Designing a minibinder against a bacterial SnoaL-like domain-containing protein

A tryptophan set in a loop, with a lysine close by on either side, is the most distinctive residue of this site. It belongs to our target, a bacterial SnoaL-like domain-containing protein, and we approach it with an 80-residue minibinder.

Target sequence: MYHRIVRSRVLATFAHLNSHDYRSVVDTFSPHITHRFAGDHALGGMRHSRTAAQRWYERLFRLFPDLRFFVENIVVAGLPHHTQVAVQFRVELTDPVGERYENRVAQLIRIKWGKIVHIDLYEDTSKLVRLLTMLSDCGTTEASAAPITD

Starting binder sequence: DDEEEDKEIFEFIKEQLEEQQKAYNEHKDEIEEFGPDAIFFGFDYPIDINDPEVKEEVLEYRPEYREEVEKAFEEIKKSQ

A model of the two together, with the target as the first chain:
């Protein structure tokens, strides 16, 4: 029962992201969430607040307004005081020269008492950095900005 | 519906508080001597809900359910 509800809630966050409703996603976060995306780039670093995490999603959708998420696997373990979730998903978007871009992502989530307290994101970083460089070369200066941290 | 599923999670949290204390008490000596990983492999370990930090943590993460959380902890305390 519990793990199925957790799985359903995690799937719902991806549905929200696919409709660009990142505010509903951030509402599931603890105020003290730690949010990390691996790598030294504009989307990298670690956030230590819900407010900083929201700014990260705002940047994500400014950089990639047509970004789509496709969940491929979810694994849930633990109880309400210590729940761990691993998600495998694929992202797709159109790059600055009109070609289809995709990347595969591993997302580790920790949940306490029904709130997300930690997100740790990994993908093919060299592929992402090449995409961000293309955006910067085309005039999108936020693609080369410092990571959002606090 | 996100609100309905969130409420279902909270109802499950309330049901689990009593079950967690029972499980903790059944393994208390082992948990206190060796840590929860010795018994539960780090994922499903029970917690001592009589630890005041547990109630405070639940209230911190679920402030919208404050009254229900307070009542749940009082009821469990009375049943001990």
């Amino acid at each position: 029962m519990y793990h199925r509800i957790v799985r359903s809630r995690v799937l719902a966050t991806f549905a929200h992201l696919n409709s660009h409703d990142y505010r509903s996603v951030v509402d599931t976060f603890s105020p003290h969430i730690t949010h990390r995306f691996a790598g030294d780039h504009a989307l990298g670093g670690m956030r230590h607040s819900r407010t900083a995490a929201q700014r990260w999603y705002e940047r994500l959708f400014r950089l990639f307004p047509d970004l789509r998420f496709f969940v491929e696997n979810i694994v849930v373990a633990g109880l309400p005081h210590h729940t761990q979730v691993a998600v495998q998903f694929r992202v797709e978007l159109t790059d600055p020269v009109g070609e289809r871009y995709e990347n595969r992502v591993a997302q580790l989530i920790r949940i306490k008492w029904g709130k997300i307290v930690h997100i740790d994101l990994y993908e093919d970083t060299s592929k992402l950095v090449r995409l961000l460089t293309m955006l910067s070369d085309c005039g999108t200066t936020e693609a080369s900005a410092a990571p959002i941290t606090d | 519906d996100d609100e309905e599923e969130d409420k279902e999670i909270f109802e499950f949290i309330k049901e689990q508080l009593e079950e967690q204390q029972k499980a903790y008490n059944e393994h208390k000596d082992e948990i206190e001597e060796f840590g929860p990983d010795a018994i539960f492999f780090g994922f499903d370990y029970p917690i001592d809900i009589n630890d005041p930090e547990v109630k405070e943590e639940v209230l911190e993460y679920r402030p919208e359910y404050r009254e229900e959380v307070e009542k749940a902890f009082e009821e469990i305390k009375k049943s001990q």

Every structure here is computed, and every effect comes from comparing predicted interfaces, not from measurement.

At the start, binder helix 1 runs along the target's first helix, past I5, R9 and H16, and reaches target P80. A binder loop lies against target H81, and binder helix 2 meets the tryptophan, target W113. Each design makes replacements in the baseline, the best binder so far.

1. We begin with D2->L/I47->P. Binder D2, in helix 1, hydrogen-bonds to target H16, while loop residue I47 rests against target H81 and W113. The sequence containing both is predicted to bind with about the same tightness, so the baseline stays. The binder shifts: L2 finds no stable partner, P47 touches only target H81, and the salt bridge from binder D6 to target R9 is lost. New contacts from binder F12 and Q20 may compensate.

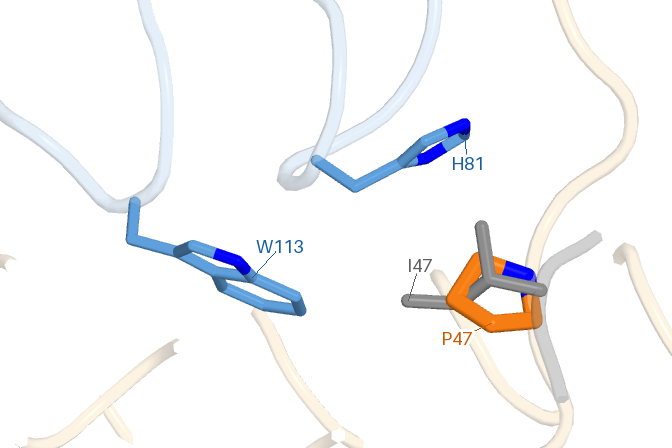
I47->P beside target H81 and W113, with the old side chain gray, the new one orange and target residues blue. Dashes in these pictures mark polar contacts in a single prediction; the discussion ignores those that don't recur across predictions.

2. D2->E/I13->N alters two helix 1 residues, the partner of target H16 and an isoleucine lying against target P80 and W113. The pair is predicted to weaken binding and is dropped. No reliable placement of the binder emerges. A polar asparagine probably suits those two rings poorly, but we cannot separate the replacements.

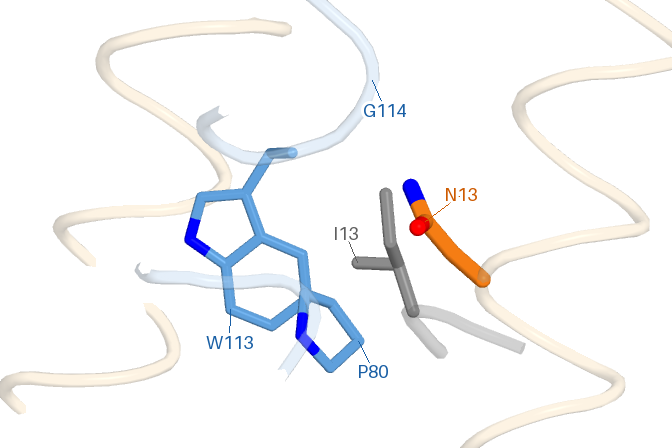
I13->N with target P80, W113 and G114.

3. D2->L alone exchanges the hydrogen bond to target H16 for a nonpolar side chain. Where it is made, predicted affinity is roughly preserved, and the baseline stands. L2 now lies against target A12, H16 and S24, so the new packing may just offset the lost bond.

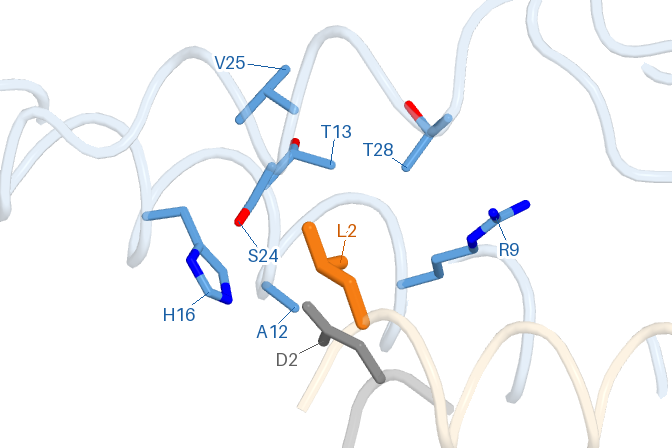
D2->L among target residues including A12, H16 and S24.

4. In E8->Y/Y61->W, the helix 1 glutamate only grazes target I5, whereas the helix 2 tyrosine contacts target S30, K112, W113 and V117. Following these replacements, the binder is expected to hold the target less tightly, and we keep neither. Its placement is uncertain. Either larger ring might crowd the interface.

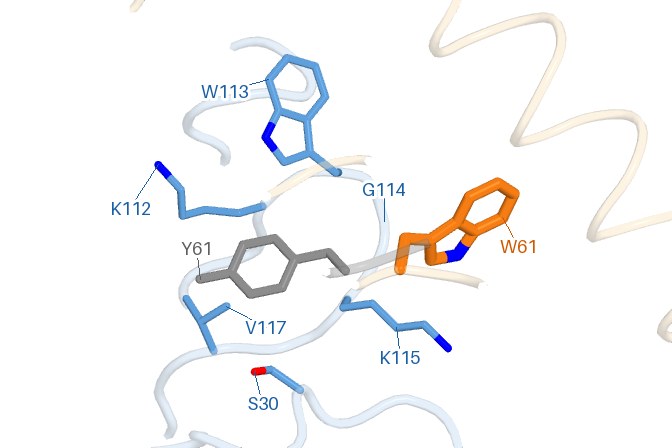
Y61->W laid onto the earlier pose, near target S30, K112, W113 and V117.

5. Q20->Y/Y61->H changes that same tyrosine and a helix 1 glutamine that brushes target L79 and H81. Next to the baseline, this variant is predicted to bind better, and it becomes the new baseline. Y20 settles against target L79, H81 and W113 and hydrogen-bonds to both the backbone and side chain of H81. H61 touches target K112, W113 and K115. The new network at position 20 is a plausible cause, though this design does not isolate it.

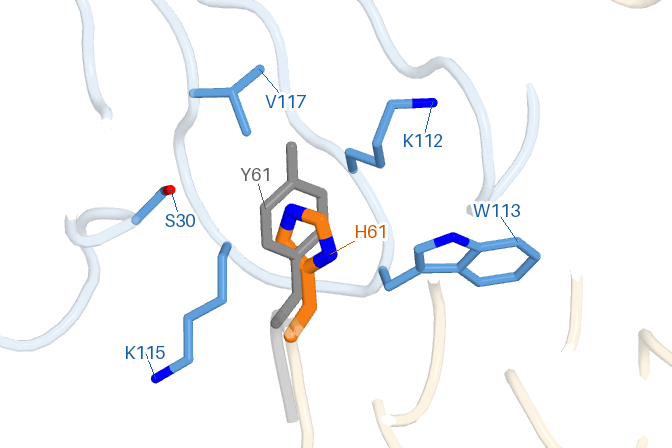
Y61->H with target S30, K112, W113, K115 and V117.

6. D44->E lengthens a binder loop residue that touches target G78 and hydrogen-bonds to its backbone. The sequence containing it is predicted to bind more tightly, so E44 is carried forward. Glutamate makes the same contacts, which leaves the gain unexplained. Perhaps its extra reach eases the geometry of the bond.

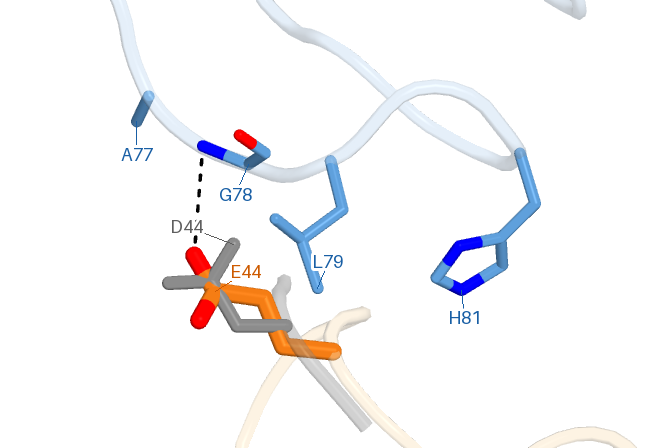
D44->E near target A77, G78, L79 and H81.

7. E5->D shortens a helix 1 acid that hydrogen-bonds to target S8 and leans on target R9. The replacement is predicted to leave binding essentially unchanged and is not kept. D5 retains both contacts and also touches target I5, so either acid appears able to serve here.

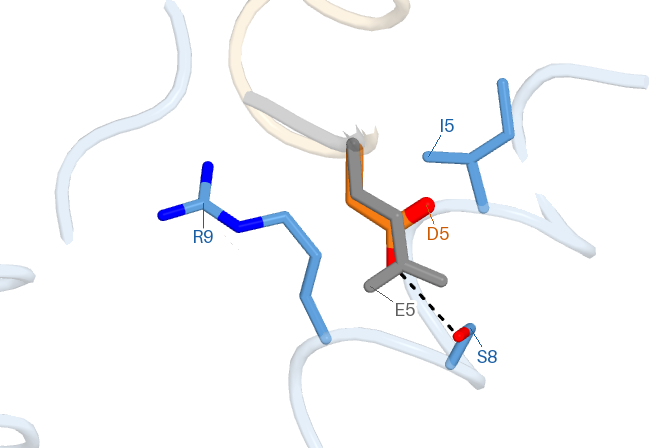
E5->D with target I5, S8 and R9.

8. Y20->F removes the hydroxyl from the tyrosine that hydrogen-bonds to target H81 and contacts target L79 and W113. Where this replacement is made, predicted affinity falls steeply, so Y20 stays. The binder can no longer be placed with confidence. Since phenylalanine keeps the ring, we infer that the hydroxyl's hydrogen bonding matters greatly.

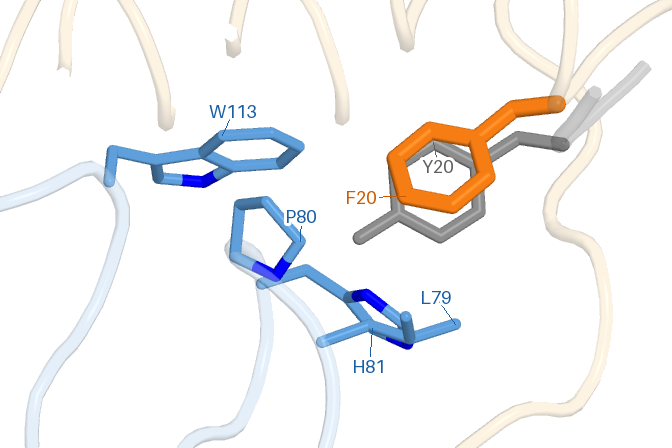
Y20->F beside target L79, P80, H81 and W113.

9. D2->T/D6->Y replaces two helix 1 acids, one hydrogen-bonded to target H16 and the other salt-bridged to target R9. Following this change, the binder is expected to bind far less tightly, and the baseline stands. No dependable pose is found. Losing the charge pair with the arginine is a likely cause, although T2 may contribute.

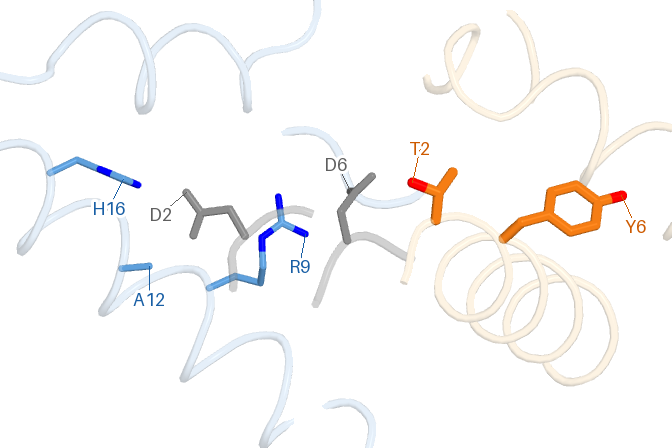
D2->T/D6->Y laid onto the earlier pose, with target R9, A12 and H16.

10. D2->L/E5->D combines two replacements we have met, at the residue bonded to target H16 and the one touching target S8 and R9. Next to the baseline, the variant is predicted to bind better, and both are adopted. L2 contacts target R9, A12, T13, H16, S24 and T28, and its backbone hydrogen-bonds to R9. D5 keeps the bond to target S8 and adds one to the backbone of target R9. Neither helped alone, so the shorter acid may let the leucine seat more fully, though L2 alone was tried on an earlier baseline.

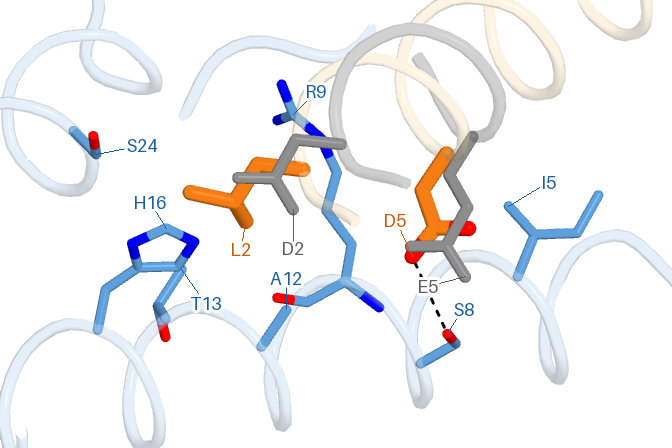
D2->L/E5->D along target I5, S8, R9, A12, T13, H16 and S24.

11. H61->Y restores the original helix 2 residue where histidine touches target K112, W113 and K115. The sequence containing it is predicted to bind about as tightly, and H61 remains. Tyrosine adds a contact with target V117 to no evident benefit. This suggests that the gain in design 5 comes mainly from Y20.

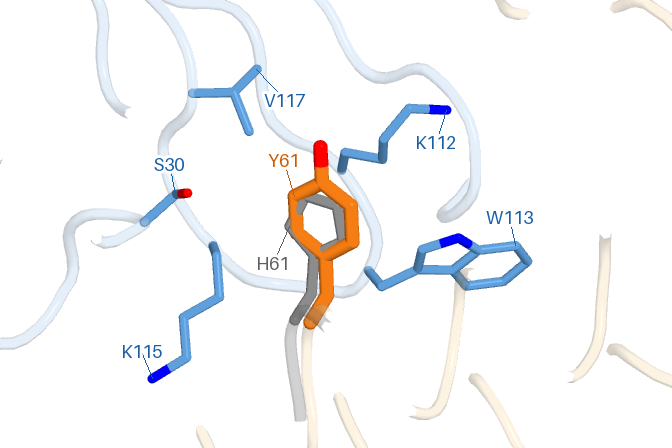
H61->Y with target S30, K112, W113, K115 and V117.

12. E8->L replaces a helix 1 glutamate that by now rests against target I5. The replacement is predicted to strengthen binding and joins the baseline. L8 touches the same isoleucine. A nonpolar neighbor probably suits it better than a carboxylate, which is costly to shield from water.

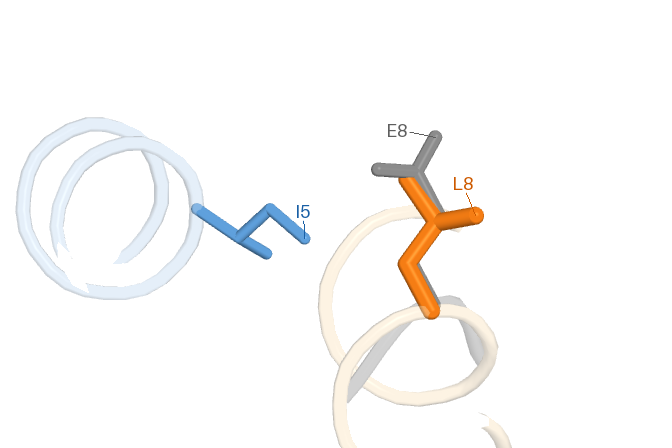
E8->L beside target I5.

13. D6->N/Y20->N puts amides in place of the acid paired with target R9 and the ring contacting target L79, H81 and W113. Where both are made, predicted affinity drops sharply, and they are discarded. N6 has no lasting contact, while N20 keeps a hydrogen bond to target H81 but none of the ring's packing. Binder L2 also loses hold of target R9 and A12. Both ends of helix 1 seem to suffer, but we cannot apportion the loss.

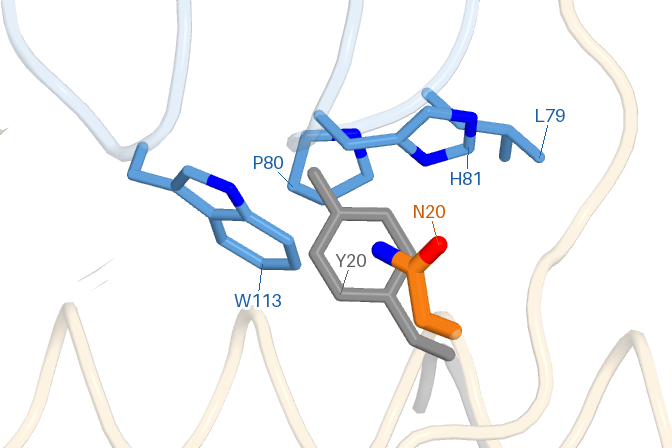
Y20->N with the old binder laid onto the new pose, near target L79, P80, H81 and W113.

14. R62->M changes a binder loop arginine that hydrogen-bonds to the backbone of target W113 and lies against both W113 and the similarly charged target K115. Following this replacement, the binder is expected to bind far less tightly, so R62 stays. Methionine makes only glancing contact with either residue, and distant binder L2 loses contacts too. The arginine's bond and packing apparently outweigh any repulsion from the lysine.

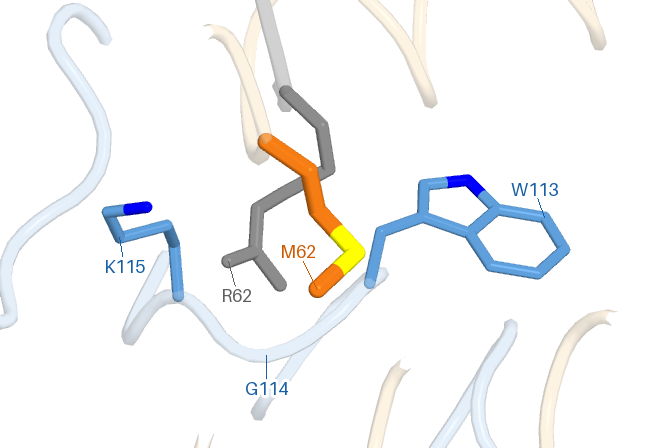
R62->M beside target W113, G114 and K115.

15. Q16->V/Y20->A shrinks two helix 1 residues, a glutamine touching target P80 and the tyrosine bonded to target H81. Next to the baseline, this variant is predicted to bind far worse, and we set it aside. Its pose is too uncertain to read. Alanine offers neither ring nor hydroxyl, which could account for the loss, while the effect of V16 is unknown.

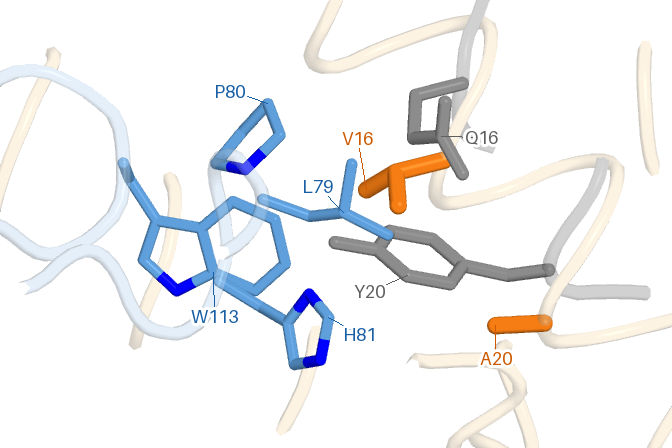
Q16->V/Y20->A with target L79, P80, H81 and W113.

16. D6->W puts a large aromatic ring in place of the acid salt-bridged to target R9. The sequence containing it is predicted to bind far more loosely, and D6 is retained. No trustworthy arrangement emerges. This single replacement shows that position 6 is sensitive in its own right, probably through lost charge, added bulk or both.

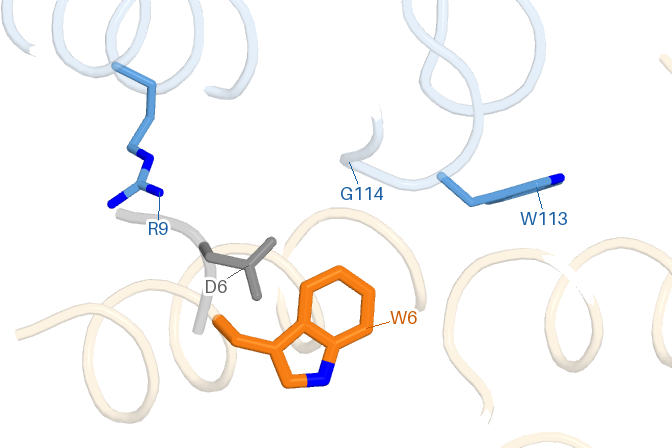
D6->W with target R9, W113 and G114.

17. D6->E/Y20->D lengthens the partner of target R9 and puts a short acid where tyrosine meets target L79, H81 and W113. The pair is predicted to weaken binding greatly, so the baseline stands. Again the binder has no reliable placement. Because E6 keeps its charge, losing the tyrosine is the likelier cause, but glutamate is never tested alone there.

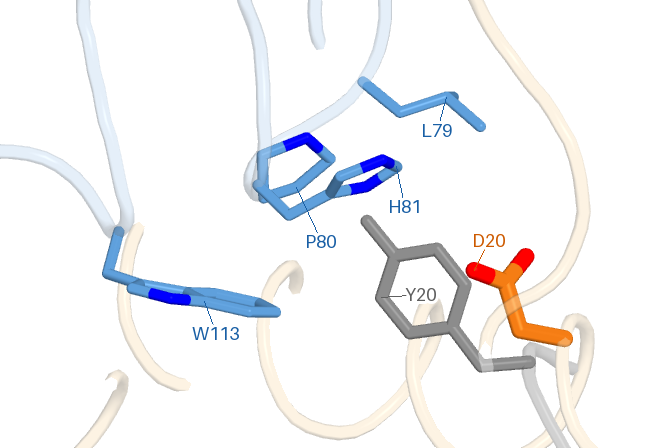
Y20->D near target L79, P80, H81 and W113.

The best binder overall is design 12, which carries D2->L/E5->D/E8->L/Q20->Y/D44->E/Y61->H. It is predicted to bind far better than the starting binder, and its interface is modelled with confidence.

Final binder sequence: DLEEDDKLIFEFIKEQLEEYQKAYNEHKDEIEEFGPDAIFFGFEYPIDINDPEVKEEVLEHRPEYREEVEKAFEEIKKSQ

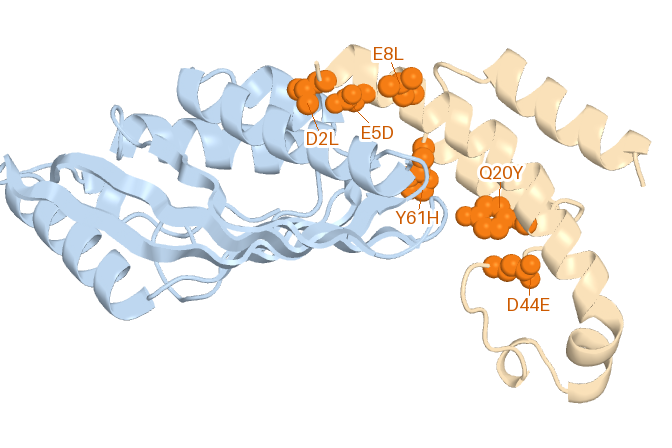
The final complex, with the target pale blue, the binder pale orange and side chains that differ from the start as orange spheres.

What does this target want? The predictions favor tyrosine at binder position 20, with its ring against target L79, H81 and W113 and its hydroxyl available to H81. Along the target's first helix they favor aspartate at binder position 6 to pair with target R9, leucine at 8 against target I5, and leucine at 2 together with aspartate at 5. Glutamate is preferred to aspartate at 44, for reasons the contacts do not reveal.

Around target W113, the predictions favor arginine at binder position 62 for its bond to the target backbone, and accept histidine or tyrosine at 61. Binder I13 and V58 add nonpolar contact there, and binder E57 pairs with target K112, though none of these three is tested alone. The changes to avoid are removing the hydroxyl or ring at 20, giving up the acid at 6, and trading away R62 merely because a like charge is near. Asparagine at 13, tyrosine at 8 and tryptophan at 61 also deserve caution, although each appears only in a paired replacement.